# Mutations in a nanobody against a DUF1893 domain-containing protein

The target is a DUF1893 domain-containing protein from Bacteroidales, and the chain used here may be one domain of it. The nanobody is modelled against a site made of loops and the helices and strands beside them.

Target sequence: MMQELIDTLHIEQCSLVILHEGNIRTFNGHGVRRLYNLINEEPELFLDAKLAVKAVGRSAARMMVDGGVAEVYADIISQQAFDVLRDAGIVVKCEKKVDHQTFLNIWRKLGEMAEAVA

Starting nanobody: QVQLVESGGALVQPGGSLRLSCAASGFISEKIQSRWYRQAPGKEREWVAYINDDGSDTSYEDSVKGRFTISRDDARNTVYLQMNSLKPEDTAVYYCAKYWLDSSGRVSVSWGQGTQVTVSS

Here is the predicted structure of the unmutated complex.
């Protein structure tokens, strides 16, 4: 279940994997912008969904809470985002939890590296 | 438009059991996720339990695992929290929240008014 999403995230080198009603969908792009667009275009995708995501900041975490997400795995998550998810009762797991400034630095480098490779 | 009423809170001795109910009325969606939260005096509200829209997935906060069970009765539009082996630290106002998908495809949330659980020490 969650492990399959994590494997998909890493094998397909995507930024977001969503399990909703038994269907797995993958998405590319930078974290919060992709989530923002999906919440506006396909809000039903998040209700009871399980997500595997490369990076989760506080704004992304708030969107996940508001969307009714059930579980989140993040490669990298900020401490603030982790607390937002946990306090809201979203099951949260992560590879690395970092402070806000460190998160911003890592997030920027991920975006720069992704664009350079593409 | 979904209105929630919690009930079942009471004064109980340590080791006792209670069953809380959260009944929904008004417009009822096909897809409705439910959660229980609690808030003790002077503390932040904390999550307790989750059940998804068809009951196939549940999760619990660590301190209540094995003691509390969330369940649903779709015919009555009601979600329950069975609380066993109650401890003084379970004393709180218990709230239910329901996330539901409205007819436009948007996710909405509704909260109940809360029900008081008191476990005497």
């Amino acid at each position: 279940m969650m492990q399959e999403l994590i494997d998909t995230l890493h094998i397909e080198q995507c930024s977001l994997v969503i399990l909703h009603e038994g269907n797995i969908r993958t998405f590319n792009g930078h974290g919060v912008r992709r989530l923002y667009n999906l919440i506006n275009e396909e809000p039903e995708l998040f209700l009871d969904a399980k997500l595997a995501v490369k990076a989760v900041g506080r704004s992304a975490a708030r969107m996940m809470v508001d969307g009714g997400v059930a579980e989140v795995y993040a490669d990298i998550i900020s401490q603030q985002a982790f607390d937002v998810l946990r306090d809201a009762g979203i099951v949260v797991k992560c590879e690395k939890k970092v402070d806000h400034q460190t998160f911003l630095n890592i997030w920027r480098k991920l975006g720069e590296m992704a664009e350079a490779v593409a | 438009q979904v209105q929630l009423v919690e009930s079942g809170g009471a004064l109980v001795q340590p080791g006792g059991s209670l069953r809380l109910s959260c009944a929904a009325s008004g417009f009822i969606s096909e897809k409705i996720q439910s959660r229980w939260y609690r808030q003790a005096p002077g503390k932040e509200r904390e999550w307790v339990a989750y059940i998804n829209d068809d009951g196939s997935d549940t999760s619990y906060e660590d301190s209540v695992k094995g003691r509390f069970t969330i369940s649903r009765d779709d015919a009555r539009n009601t979600v329950y929290l069975q609380m066993n082996s109650l401890k003084p630290e379970d004393t709180a106002v218990y709230y239910c929240a329901k996330y539901w998908l409205d007819s436009s495809g948007r996710v909405s949330v509704s909260w109940g008014q809360g029900t008081q659980v008191t476990v005497s020490s």

Residues are numbered sequentially along each chain, without an antibody numbering scheme. The target's loops supply E21, L47, D48, G68 to A70, G89 and I90. Helices add P43, E44, V65 to G67, D87 and A88, and strands add K50 and V91. All three of the nanobody's complementarity-determining regions (CDRs) meet this surface, as do its framework residues Y37 and W47.

Structures and outcomes are all computed rather than measured, with each outcome reflecting how a structure prediction model rates the variant's interface. Each round makes one mutation in the best design so far and is judged against that design.

## Round 1: S59->A

The CDR2 mutation S59->A is computed to be strongly unfavorable. Binder S59 only grazes target V91, yet with alanine there the nanobody can no longer be placed reliably. The chemical difference is just a hydroxyl group, and the contacts do not explain so large an effect. Serine stays.

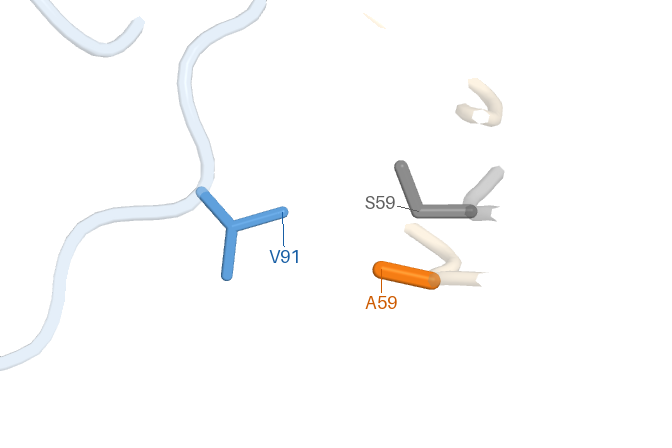
Binder S59->A is shown beside target V91, with the old side chain in gray, the new one in orange and target residues in blue. Dashes in these pictures mark polar contacts in a single prediction; the text counts only contacts that most of the models share.

## Round 2: Y99->P

In CDR3, Y99->P is also computed to be highly unfavorable. The tyrosine rests against target G68, whereas the proline variant has no dependable modelled position. Proline removes a large side chain and a backbone NH while restricting backbone rotation, so it may distort the base of CDR3. The starting design remains the best so far.

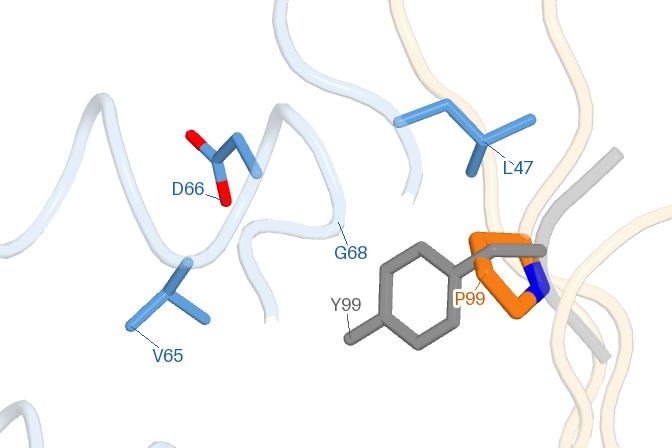
Binder Y99->P is overlaid on the earlier design's pose, with target L47, V65, D66 and G68.

## Round 3: D54->S

D54->S, in CDR2, is computed to be favorable and is carried forward. Neither residue makes a lasting contact with the target, so direct contacts do not account for the gain. One plausible reason is electrostatic: this part of CDR2 faces the acidic target residues E21 and D48, and removing a negative charge could ease repulsion even at a distance.

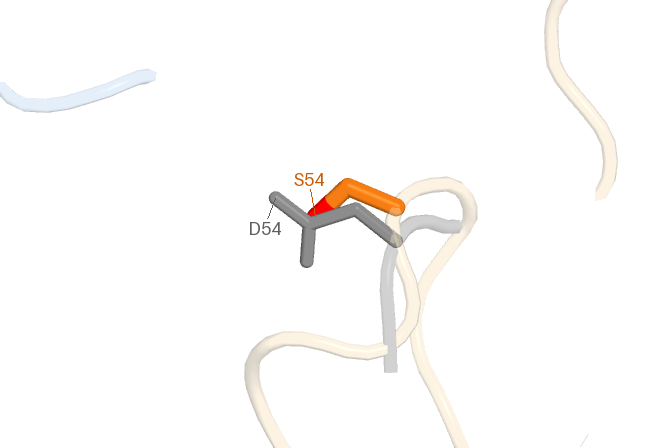
Binder D54->S is shown with no target residue close enough to be drawn.

## Round 4: D53->T

The neighboring CDR2 mutation D53->T is computed to be favorable too. Binder D53 makes a backbone hydrogen bond to target D48, but holds its negative charge close to both D48 and E21. Threonine keeps the backbone bond, adds a side-chain hydrogen bond to D48 and nestles against target L47 and D48. Binder Q33 gives up its packing against D48, though it still hydrogen-bonds to it.

Relief of repulsion, the new contacts or both could explain the gain. The best design so far now carries D53->T/D54->S.

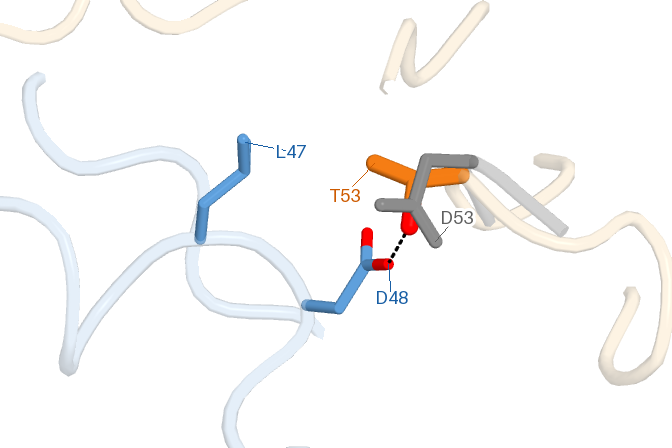
Binder D53->T appears with target L47 and D48.

## Round 5: V107->K

V107->K, in CDR3, is computed to be strongly unfavorable. Valine lies against target G67, while lysine reaches target D66 and forms a salt bridge. Binder K31 and Y99 gain contact with target L47, and Y99 hydrogen-bonds to the D66 backbone.

In exchange, binder R35 loses its hydrogen bonds to the backbone of target V69 and G89, and binder Y37 no longer presses against target A88. The lysine appears to shift the nanobody, giving up contacts worth more than those it gains. Valine is retained.

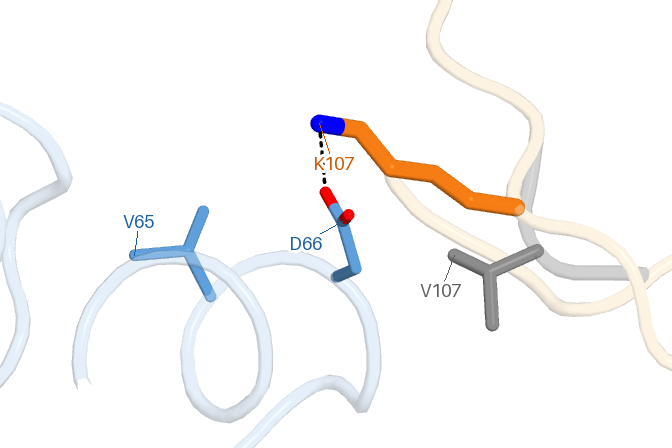
Binder V107->K is drawn with target V65 and D66, the old binder superimposed on the new pose.

## Round 6: G105->H

Elsewhere in CDR3, G105->H is computed to be roughly neutral and is not kept. Glycine skims target P43 and E44, and histidine only brushes P43. A contact between binder L101 and target L47 also disappears. Position 105 probably lies at the rim of the interface, where a larger side chain finds room but little to hold.

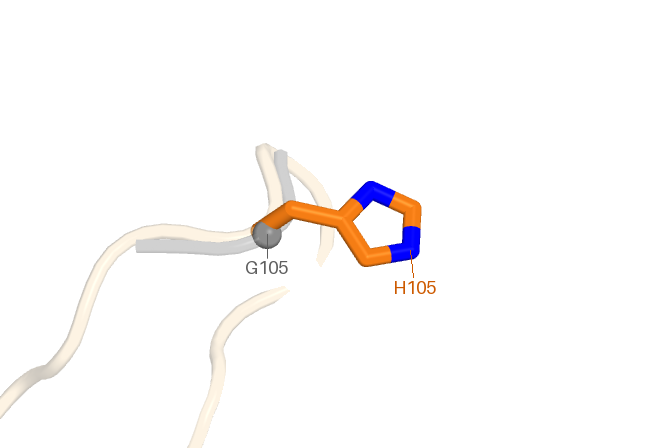
Binder G105->H appears alone, as no target residue lies near enough to be drawn.

## Round 7: N52->K

The CDR2 mutation N52->K is computed to be unfavorable, so asparagine stays. Both side chains sit against target D48, but lysine forms no salt bridge with it. Meanwhile the salt bridge from binder D57 to target K50 is lost. The added positive charge may compete for D57 or repel K50, disturbing an existing pair without supplying a new one.

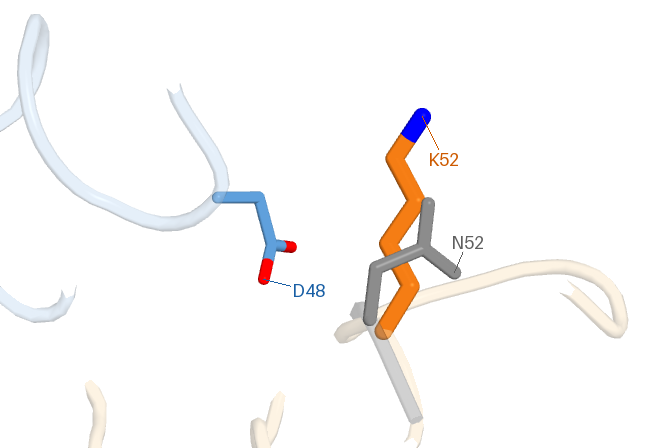
Binder N52->K is shown next to target D48.

## Round 8: R35->L

R35->L, in CDR1, is computed to be very unfavorable and is dropped. Arginine hydrogen-bonds to the backbone of target V69, A88 and G89, and with leucine the model cannot position the nanobody with confidence. Arginine's long side chain ends in a group well suited to donating hydrogen bonds to backbone carbonyls. The shorter, nonpolar leucine cannot do this, and probably removes an anchor spanning separate stretches of the target.

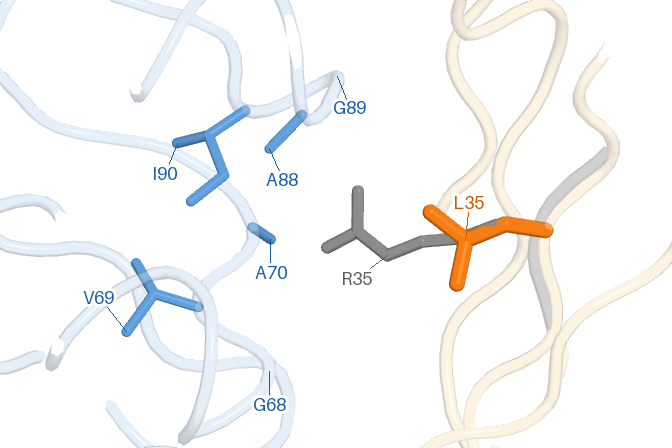
Binder R35->L is placed on the earlier design's pose among target G68, V69, A70, A88, G89 and I90.

## Round 9: Y99->L

Back in CDR3, Y99->L is computed to make little difference, and tyrosine stays. Its contact with target G68 gives way to glancing contacts between leucine and target L47 and G68. The aromatic ring thus seems dispensable, which suggests that the penalty for proline comes from its backbone constraints or its small size.

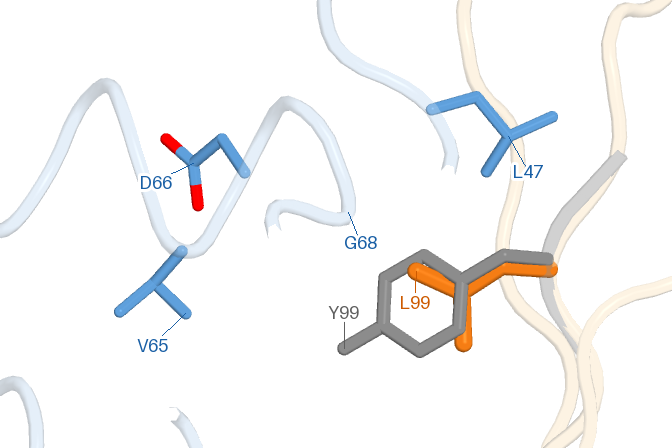
Binder Y99->L appears with target L47, V65, D66 and G68.

## Round 10: N52->R

N52->R, in CDR2, is computed to be strongly unfavorable and is set aside. Like lysine, arginine keeps the contact with target D48 without forming a salt bridge, and binder D57 again loses its pairing with target K50. Long, positive side chains appear to suit this position poorly, despite the acid beside it. The contacts do not show why arginine costs more than lysine.

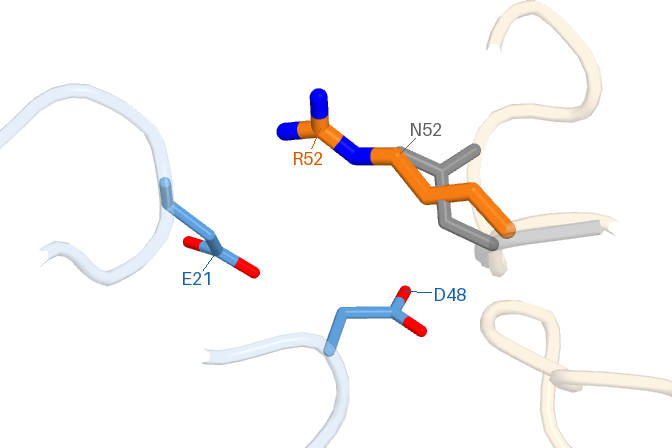
Binder N52->R is drawn with target E21 and D48.

## Round 11: T53->H

The CDR2 mutation T53->H is computed to be about neutral, leaving threonine in place. Histidine retains the backbone hydrogen bond to target D48 but loses threonine's side-chain bond and its close fit against target L47 and D48. Binder Q33 regains its packing against D48. Since threonine's extra contacts can go at no clear cost, the gain from D53->T probably owes more to removing the negative charge.

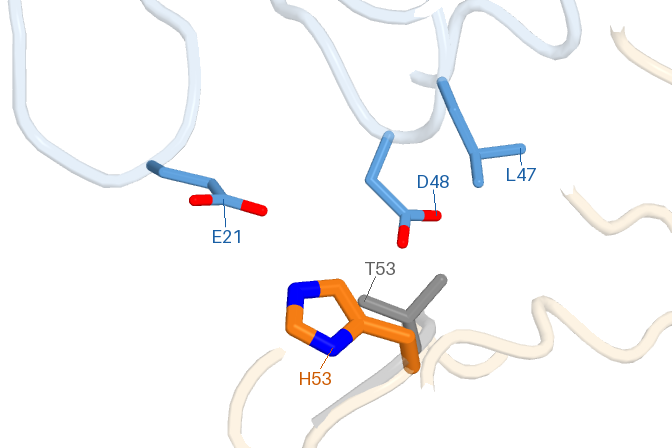
Binder T53->H is shown with target E21, L47 and D48.

## Round 12: K31->R

In CDR1, K31->R is computed to be neither favorable nor unfavorable to any clear degree, and lysine is kept. Either residue forms a salt bridge with target E21, so the two positive side chains seem interchangeable here. Binder L101 loses touch with target L47, as it does with G105->H, again without an evident penalty.

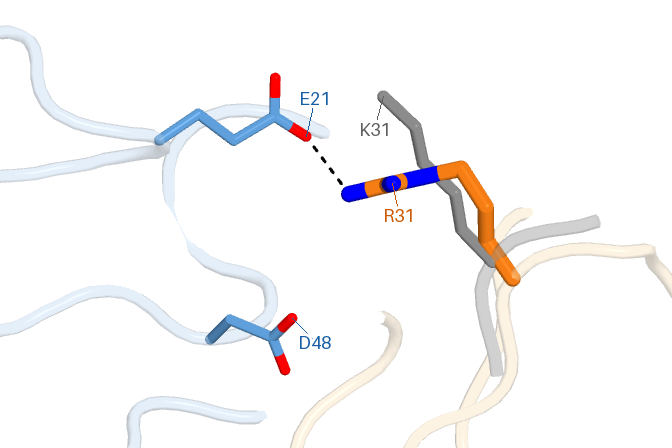
Binder K31->R appears beside target E21 and D48.

## Round 13: Q33->K

Q33->K, also in CDR1, is computed to be highly unfavorable. Glutamine fits against target L47 and G68 and hydrogen-bonds to target D48 and the G68 backbone. With lysine, no reliable arrangement of the complex emerges. Glutamine's neutral amide can both donate and accept hydrogen bonds, whereas lysine only donates them and brings a charge that may be costly to bury. Glutamine stays.

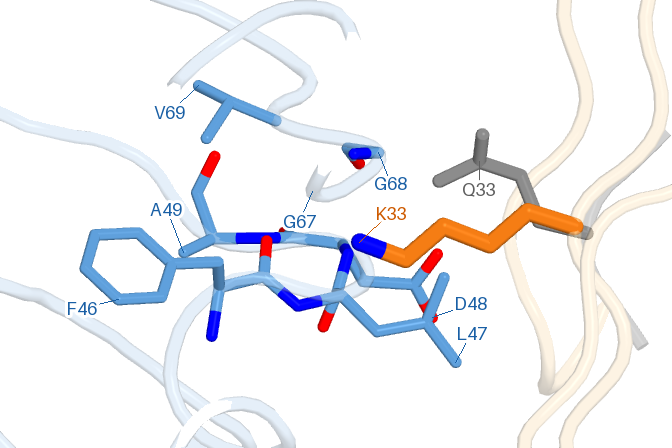
Binder Q33->K is overlaid on the earlier design's pose, with target F46 to A49 and G67 to V69.

## Round 14: T53->S

T53->S, in CDR2, is computed to be essentially neutral and is not carried forward. Serine preserves the backbone and side-chain hydrogen bonds to target D48 but, lacking threonine's methyl group, loses the snug contact with target L47 and D48. Threonine, histidine and serine all fare alike, strengthening the inference that the absence of a negative charge matters most here.

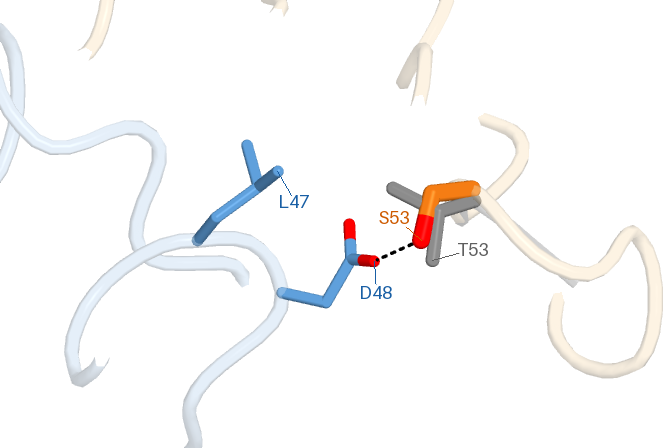
Binder T53->S is drawn beside target L47 and D48.

## Round 15: Y50->A

Shortening a CDR2 side chain with Y50->A is computed to be unfavorable. Tyrosine hydrogen-bonds to target D48 and leans against target A70, while alanine makes no persistent contact. Binder N52 also loses its contact with D48. The tyrosine therefore seems to contribute directly and to help seat its neighbor, and it is retained.

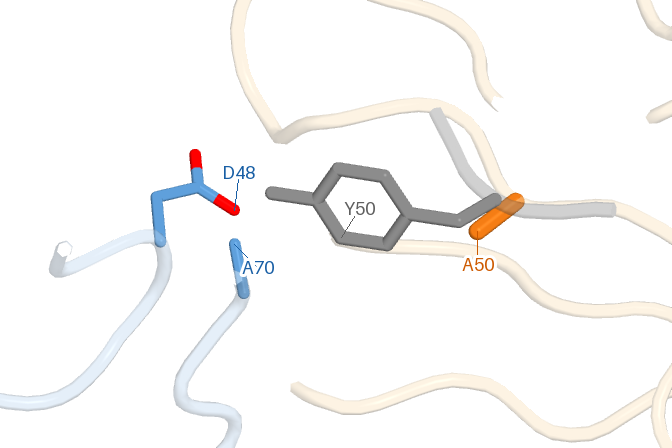
Binder Y50->A is shown with target D48 and A70.

## Round 16: D57->Y

D57->Y, in CDR2, is computed to be unfavorable and is not kept. Aspartate forms a salt bridge with target K50, whereas tyrosine makes only faint contact with target K50 and E71. The bulky, neutral ring apparently cannot make up for the lost charge pair.

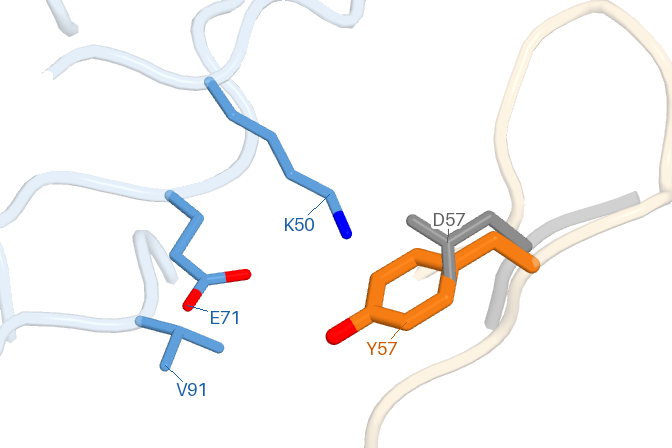
Binder D57->Y appears with target K50, E71 and V91.

## Round 17: D57->R

Reversing the same charge with D57->R is computed to be strongly unfavorable, so aspartate stays. The salt bridge is replaced by a positive charge close to target K50. Binder N52 and L101 also lose their respective contacts with target D48 and L47. The order of aspartate, tyrosine and arginine fits an electrostatic reading, running from attraction through its absence to repulsion.

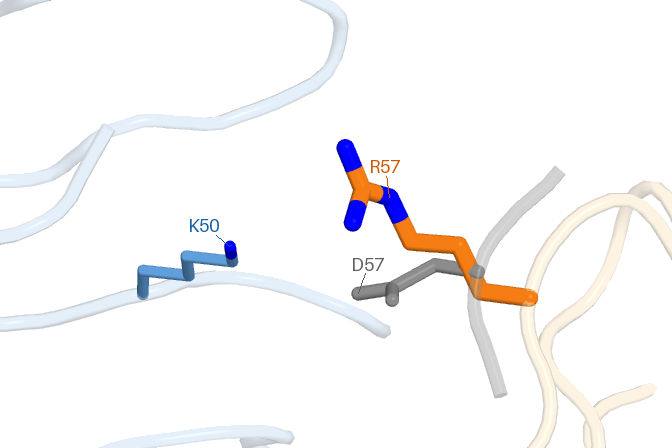
Binder D57->R is drawn next to target K50.

## The final design: D53->T/D54->S

The best design overall carries D53->T/D54->S, a combination computed to be strongly favorable relative to the start. Its interface is predicted with moderate confidence.

Final nanobody: QVQLVESGGALVQPGGSLRLSCAASGFISEKIQSRWYRQAPGKEREWVAYINTSGSDTSYEDSVKGRFTISRDDARNTVYLQMNSLKPEDTAVYYCAKYWLDSSGRVSVSWGQGTQVTVSS

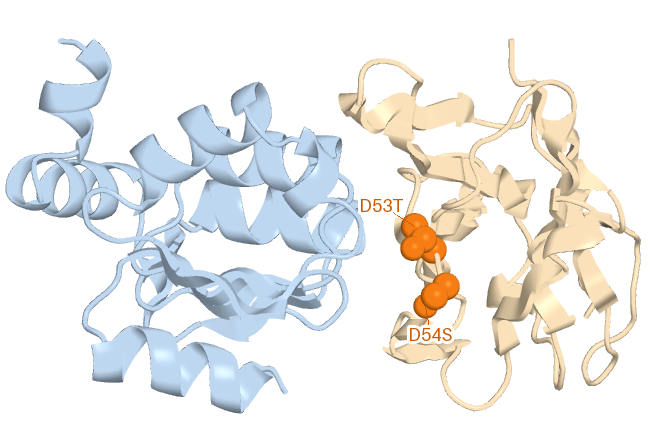
The final complex shows the target in pale blue and the binder in pale orange, with the side chains of D53->T/D54->S as orange spheres.

## What this target wants from a binder

The predictions favor a polar core that hydrogen-bonds to the target's loops. Binder Q33 offers a neutral amide to target D48 and G68, and binder R35 reaches the backbone of target V69, A88 and G89. Binder Y50 supports them with a ring against target A70 and a hydroxyl toward D48. Framework Y37 and W47 meet target A88 and G89, although neither framework position is varied here.

The favored charges follow the local surface. Near target E21 and D48, binder positions 53 and 54 do better without aspartate: threonine, serine or histidine serves at 53, and serine at 54. Binder position 57 favors an acid facing target K50, while either lysine or arginine at binder position 31 pairs with target E21.

Leucine at binder position 99 and histidine at 105 are tolerated without clear gain. The predictions argue against proline at 99, alanine at 50 or 59, leucine at 35, and the positive side chains tried at 33, 52, 57 and 107. A nearby target acid is not reason enough to add a positive charge, since even a new salt bridge can come with weaker predicted binding when the surrounding contacts are disturbed.